User: The target is a DUF559 domain-containing protein from Pseudomonadota: MPKPAFARLLRAHQTNAEQRLWYQLRDRRFMGLKFKRQHQIGPFIVDFVCIDAKLVIEADGGQHGDARDAARDAWFRQQGFHVLRFWNSEVLAQTEAVLETIRQFVLERAFPRGEP
The starting binder is a nanobody, numbered sequentially rather than by an antibody scheme: QVQLQESGGGLVQAGGSLRLSCAASGHTSSIKAMGWFRQAPGKEREFVGAISLSSGSTSYADSVKDRFTISRDNAKNTVYLEMNNLKPEDTAVYYCAATRYLLFGGLYAEYYNYWGQGTQVTVSS

A model of the two together, with the target as the first chain:
């Protein structure tokens, strides 16, 4: 089991990363898209979702990536959603690069002809 | 415009160790993360782990966590997969992959832009 102090530090970084992303995504601040936070889609709760773009965004401390994540993301893909997952460290240290990655993905995948 | 070449695969007994290497060449400044995937016969390709080339942050599938370690040598444009305590269920073709996106998550083979040819790992009981 992880030590209590270490576990608390990991949870704090997760919350900080989620708050950093939410500040950038809220109120249609990002490409005019409407994101919802901590939203339920089917049996899952996601960090952020834009229904119109069929896009889920998650900040993750690196403890994920297991088979349940694979099944969950396959389920989302079957529903037409794309799930972008970022390391918390990258969200906190390279916020603009994370946003640029999301932008490139939206332009390439959800709007294949490059229309926002 | 990025080429990936895996090496280090082979036959190993259960409980043993093996290290895979993946050397990237070409326009390597464009890639942001590298990862390892594997595919066993009759199964779909599955995520093994990934590493950010900028921060060194890693993520692993639960099935290999605590047994596999991904590391990088940016000077050599090379990523390694150190596999310890190997089990017969680890038998698969292992693929190195690279992406221009600052992403991780094993689900997203489609988000990886460049792929190696794969290297066979066989774990005998």
């Amino acid at each position: 089991m992880p030590k209590p102090a270490f576990a608390r530090l990991l949870r704090a970084h997760q919350t900080n990363a989620e708050q950093r992303l939410w500040y950038q995504l809220r109120d249609r601040r990002f490409m005019g898209l409407k994101f919802k936070r901590q939203h339920q889609i089917g049996p899952f709760i996601v960090d952020f979702v834009c229904i119109d773009a069929k896009l889920v965004i998650e900040a993750d401390g690196g403890q994920h990536g297991d088979a349940r994540d694979a099944a969950r993301d396959a389920w989302f893909r079957q529903q037409g959603f794309h799930v972008l997952r970022f390391w918390n460290s990258e969200v906190l240290a390279q916020t603009e690069a994370v946003l640029e990655t999301i932008r490139q993905f939206v332009l390439e995948r959800a709007f294949p002809r490059g229309e926002p | 415009q990025v080429q990936l070449q895996e090496s280090g695969g082979g036959l190993v007994q259960a409980g043993g160790s093996l290290r895979l290497s993946c050397a990237a060449s070409g326009h390597t400044s464009s890639i942001k993360a590298m990862g390892w995937f594997r595919q066993a016969p009759g199964k779909e390709r599955e995520f093994v782990g990934a590493i950010s080339l900028s921060s060194g942050s890693t993520s692993y599938a639960d099935s290999v966590k605590d047994r596999f370690t991904i590391s990088r040598d940016n000077a050599k444009n090379t990523v390694y997969l150190e596999m310890n305590n190997l089990k017969p269920e680890d038998t698969a073709v292992y693929y190195c992959a690279a992406t221009r996106y600052l992403l991780f998550g094993g689900l997203y083979a489609e988000y990886y832009n460049y792929w190696g040819q794969g290297t066979q790992v066989t774990v005998s009981s």
Where do they meet?

Expert: The binder's CDR2 gathers around target W87 and E90, while CDR3 lies along the target strand from H82 to W87 and its neighbouring helices. All structures and binding effects here are computed, not measured. Each mutant is compared with the incumbent, the best design so far.

User: Binder S57 touches target W87 and hydrogen-bonds to S89. Is S to K at position 57 likely to make the binder stickier?

Expert: No, likely less sticky. No reliable pose emerges, so contacts cannot explain it, though losing the serine's hydrogen bond may matter in this setting.

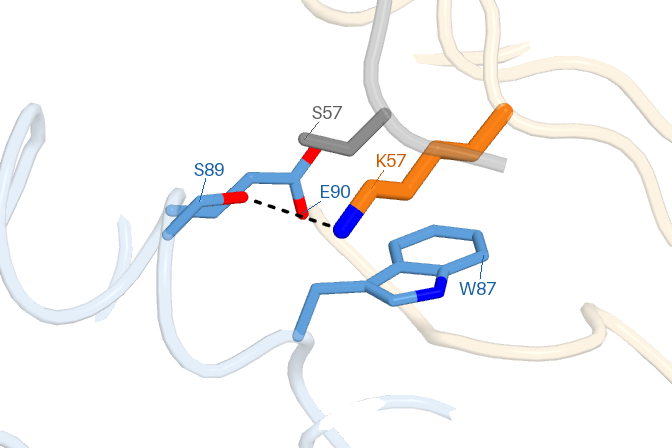
S to K at position 57 near target W87, S89 and E90, with the old side chain gray, the new one orange and target residues blue. In every panel, a dashed line is a polar contact in that particular model; only those that persist from model to model count as bonds in the text.

User: In CDR3, E110 forms a salt bridge with target R77. Does E to D at position 110 sacrifice predicted strength?

Expert: No, predicted strength is preserved. The shorter acid still reaches R77, suggesting that charge matters more than length.

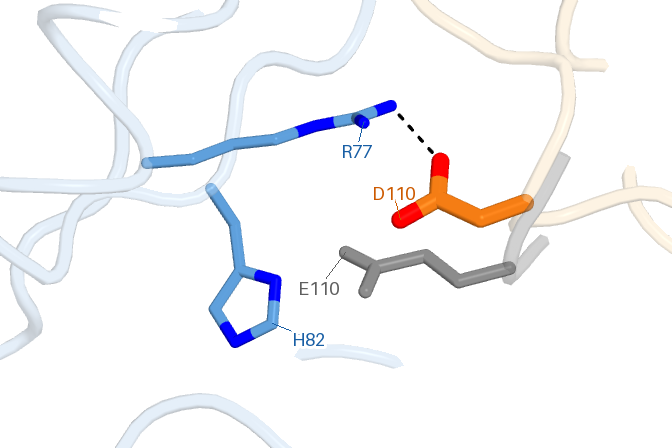
E to D at position 110, with target R77 and H82.

User: In CDR2, S59 rests against target W87. Does S to A at position 59 improve recognition?

Expert: No, modelled recognition is essentially unaffected. Alanine keeps that contact, so the hydroxyl seems dispensable.

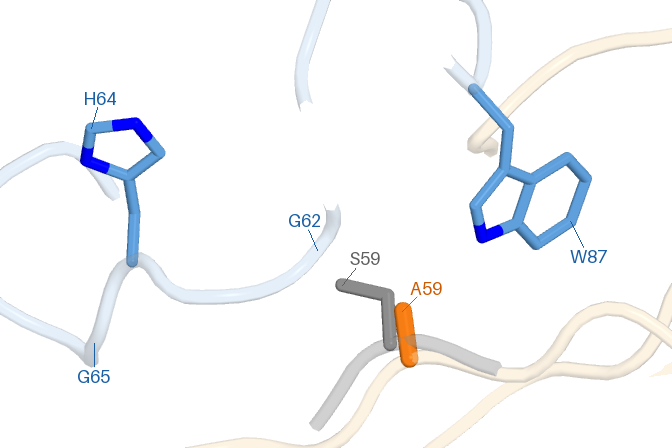
S to A at position 59, with target H64, G65 and W87.

User: Binder S54 hydrogen-bonds to target Q94, S59 touches W87, and L102 packs against E90 and A97, its backbone bonding to T101. Assume S to N at position 54, S to N at position 59 and L to H at position 102. Is binding predicted to drop?

Expert: Yes, it is predicted to drop. The pose is too uncertain to read, and no single change can be blamed.

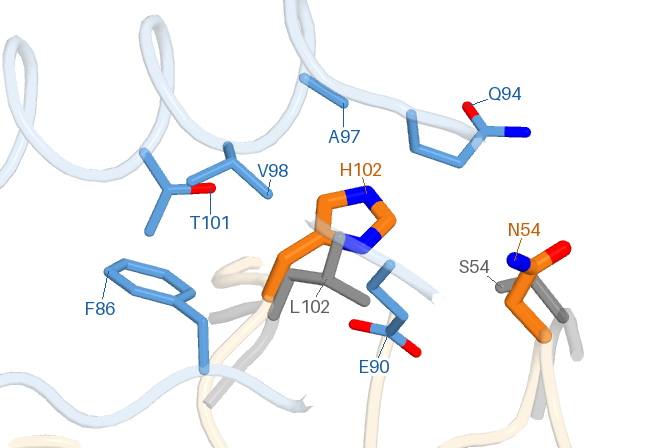
L to H at position 102 and S to N at position 54, with target E90, Q94 and A97.

User: Binder L107 leans on target D73. What verdict would you give L to N at position 107?

Expert: Neutral; computed binding is about flat. Asparagine only grazes target D73 and R77, while binder D62 picks up target A67. The leucine probably contributes little.

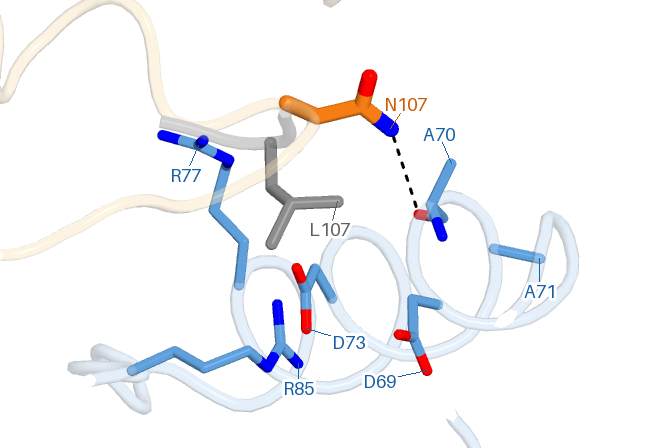
L to N at position 107, with target D73 and R77.

User: Binder A33 touches target W87, and E110 pairs with R77. Binder F104 lies against target D60, R85, F86 and W87, bonding backbone to backbone with R85. Are A to T at position 33, F to K at position 104 and E to D at position 110 likely to make it stickier?

Expert: Yes, likely stickier, and this becomes the incumbent. K104 keeps the phenylalanine's contacts and adds salt bridges to target D60 and D69. D110 holds target R77 and gains a backbone hydrogen bond to R109, while T33 has no lasting contact. Lysine plausibly suits that acidic patch, but this mutant alone cannot assign credit.

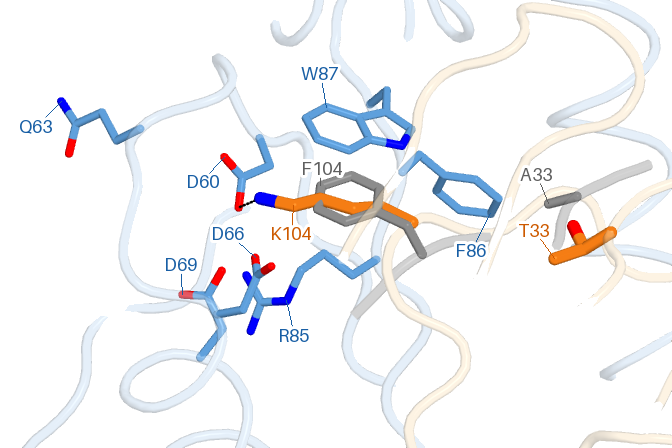
F to K at position 104 and A to T at position 33, with target D60, D69 and W87.

User: Now binder S57 touches target W87, S59 has no stable partner, and L103 packs against L84 and F86. Do S to L at position 57, S to Y at position 59 and L to Q at position 103 sacrifice strength?

Expert: No, predicted strength is roughly preserved. L57 stays on target W87, Y59 reaches H64 and G65, and Q103 keeps F86 but loses L84. Gains and losses may cancel, and the incumbent stays.

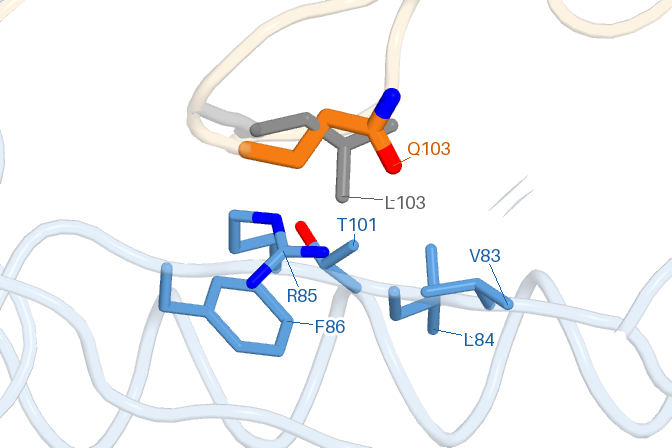
L to Q at position 103, with target L84 and F86.

User: Binder S57 still touches target W87, S59 is free, and L102 meets E90, A97 and T101. Do S to F at position 57, S to K at position 59 and L to N at position 102 improve recognition?

Expert: No, modelled recognition worsens sharply, with no dependable pose. Again a polar residue replaces L102, which is suggestive, but the other changes could be responsible.

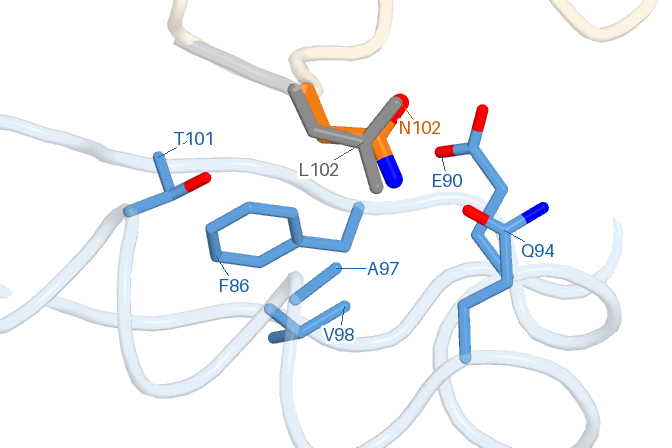
L to N at position 102, with target E90, A97 and T101.

User: Binder K104 forms salt bridges with target D60 and D69. Assume K to M at position 104. Is binding predicted to drop?

Expert: Yes, it is predicted to drop. Methionine keeps the packing and the backbone bond to target R85, and even touches G62, but both salt bridges go. With similar shape and no charge, it points to the charge as lysine's advantage.

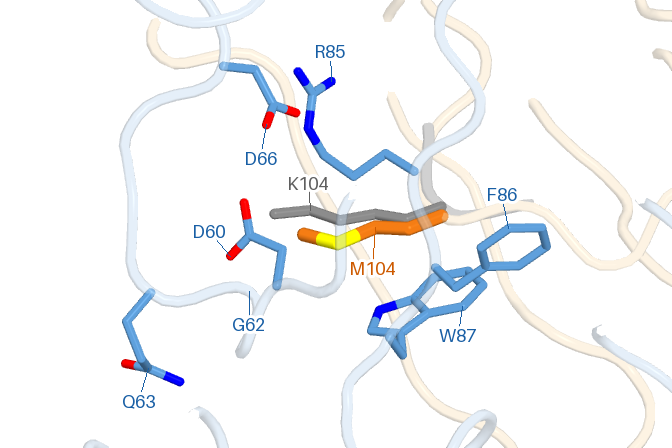
K to M at position 104, with target D60, G62 and R85.

User: Binder L102 sits against target E90 and A97. What is your verdict on L to F at position 102?

Expert: Unfavourable; computed binding goes down. The ring keeps leucine's contacts and adds target F86, so the contacts do not explain the loss. Perhaps the space fits leucine's shape better.

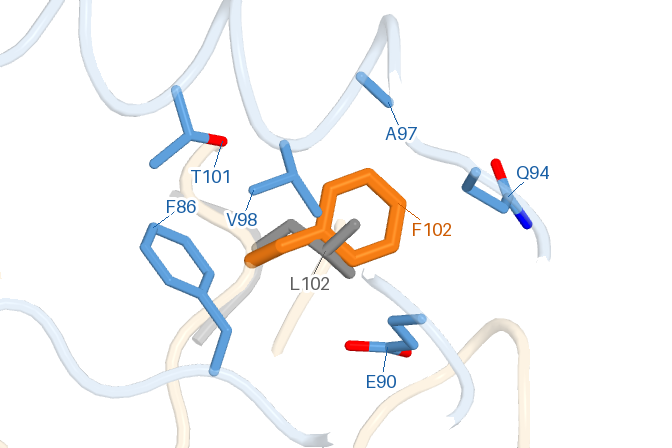
L to F at position 102, with target F86, E90 and A97.

User: Binder S54 now hydrogen-bonds to target E90, L102 packs against E90 and A97, and D110 pairs with R77. Are S to G at position 54, L to V at position 102 and D to R at position 110 likely to make it stickier?

Expert: No, likely far less sticky. V102 retains its contacts, but G54 loses the hydrogen bond, and R110 gives up target R77 and R109, only brushing H82. A positive charge near those arginines is a plausible culprit, though it is not isolated.

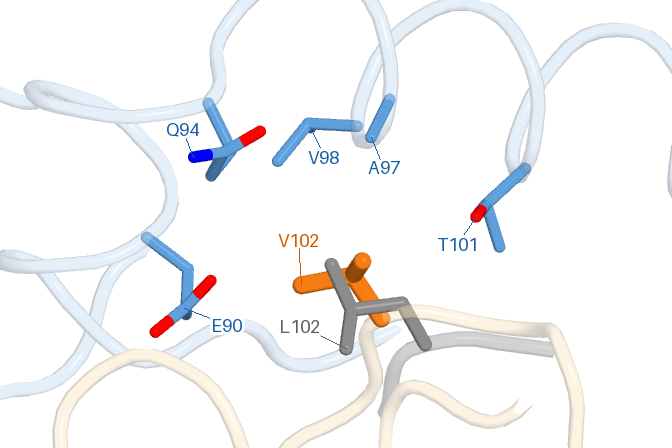
L to V at position 102, with target E90, A97 and T101.

User: Binder K104 lies along target R85 to W87 and pairs with D60 and D69. Does K to L at position 104 sacrifice strength?

Expert: Yes, a great deal of predicted strength. Packing and the backbone bond survive, but the salt bridges vanish. Leucine's branching may also fit less well than methionine's flexible chain.

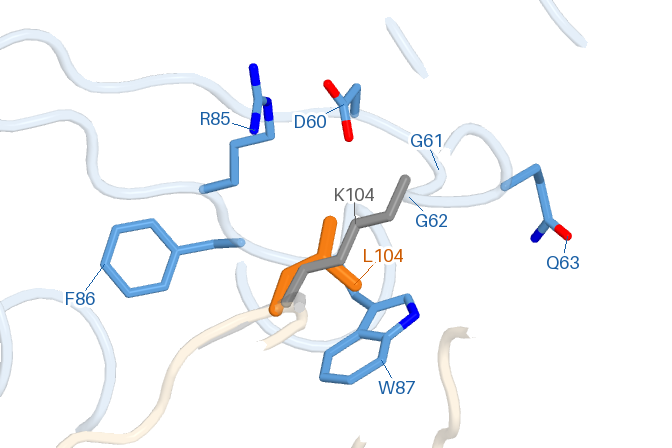
K to L at position 104, with target D60, R85 and W87.

User: Binder R100 pairs with target E108, and K104 with D60 and D69. Binder Y108 touches target D73 and R77 and bonds to A74's backbone. Do R to K at position 100, K to A at position 104 and Y to P at position 108 improve recognition?

Expert: No, modelled recognition worsens. K100 keeps its salt bridge, but A104 loses both target acids and P108 retains only R77. Either loss could contribute.

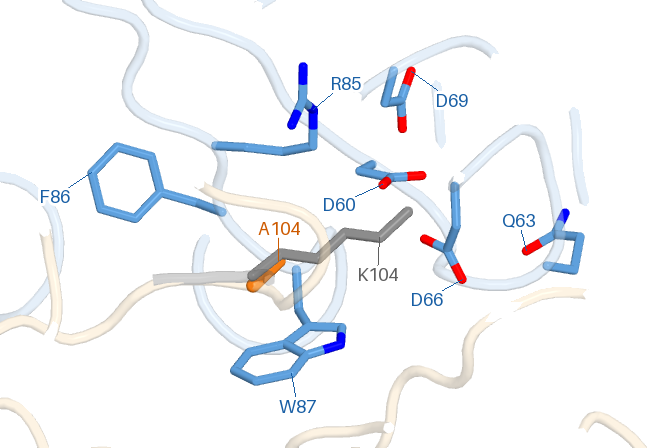
K to A at position 104, with target D60, D69 and R85.

User: In the incumbent, S57 touches only target W87. Assume S to K at position 57 here. Is binding predicted to drop?

Expert: No, it is predicted to rise, giving a new incumbent. K57 lies against target W87 without forming a salt bridge, while binder L107 gains target R85 and binder Y108 gains V83. The same change hurts the starting design, perhaps because there the serine has a hydrogen bond to target S89 to lose.

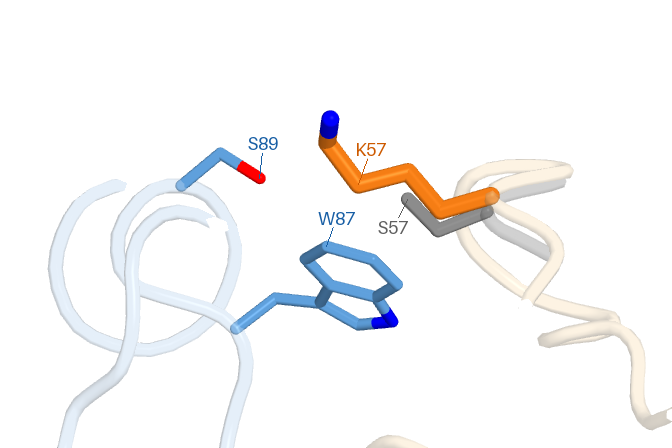
S to K at position 57, with target W87 and S89.

User: Binder L103 packs against target L84 and F86. What is your verdict on L to D at position 103?

Expert: Unfavourable; computed binding goes down. Aspartate bonds to the backbone of target R85 but loses both hydrophobic contacts. This greasy patch probably suits a charge poorly, although neutral glutamine is tolerated alongside other changes.

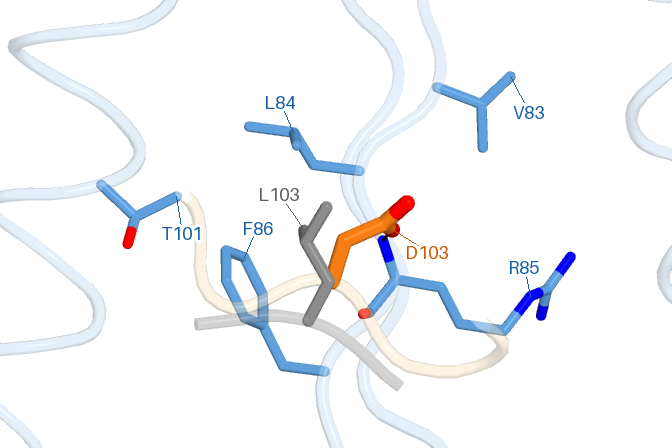
L to D at position 103, with target L84, R85 and F86.

User: Which design comes out best?

Expert: The incumbent, predicted to bind far better than the start. It carries A to T at position 33, S to K at position 57, F to K at position 104 and E to D at position 110: QVQLQESGGGLVQAGGSLRLSCAASGHTSSIKTMGWFRQAPGKEREFVGAISLSSGKTSYADSVKDRFTISRDNAKNTVYLEMNNLKPEDTAVYYCAATRYLLKGGLYADYYNYWGQGTQVTVSS

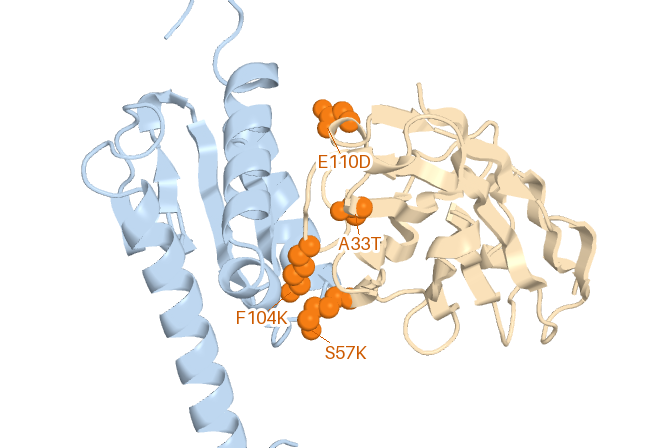
The whole final complex, target pale blue and binder pale orange, with side chains that differ from the start as orange spheres.

User: What does this target want from a binder?

Expert: The predictions favour a CDR3 with lysine at 104, facing target D60 and bonded through its backbone to R85. They favour an acid of either length at 110 for target R77, and leucines at 102 and 103 against target A97, L84 and F86. Binder tyrosines 101, 108 and 111 extend the interface, and CDR2 serines hydrogen-bond to target E90 and Q94, though none is tested alone. Lysine at 57 helps against target W87 only with the other three changes in place, while positions 59 and 107 look tolerant.

The predictions argue against uncharged replacements for K104, phenylalanine at 102 and aspartate at 103. Less certainly, they disfavour polar residues at 102 and arginine at 110.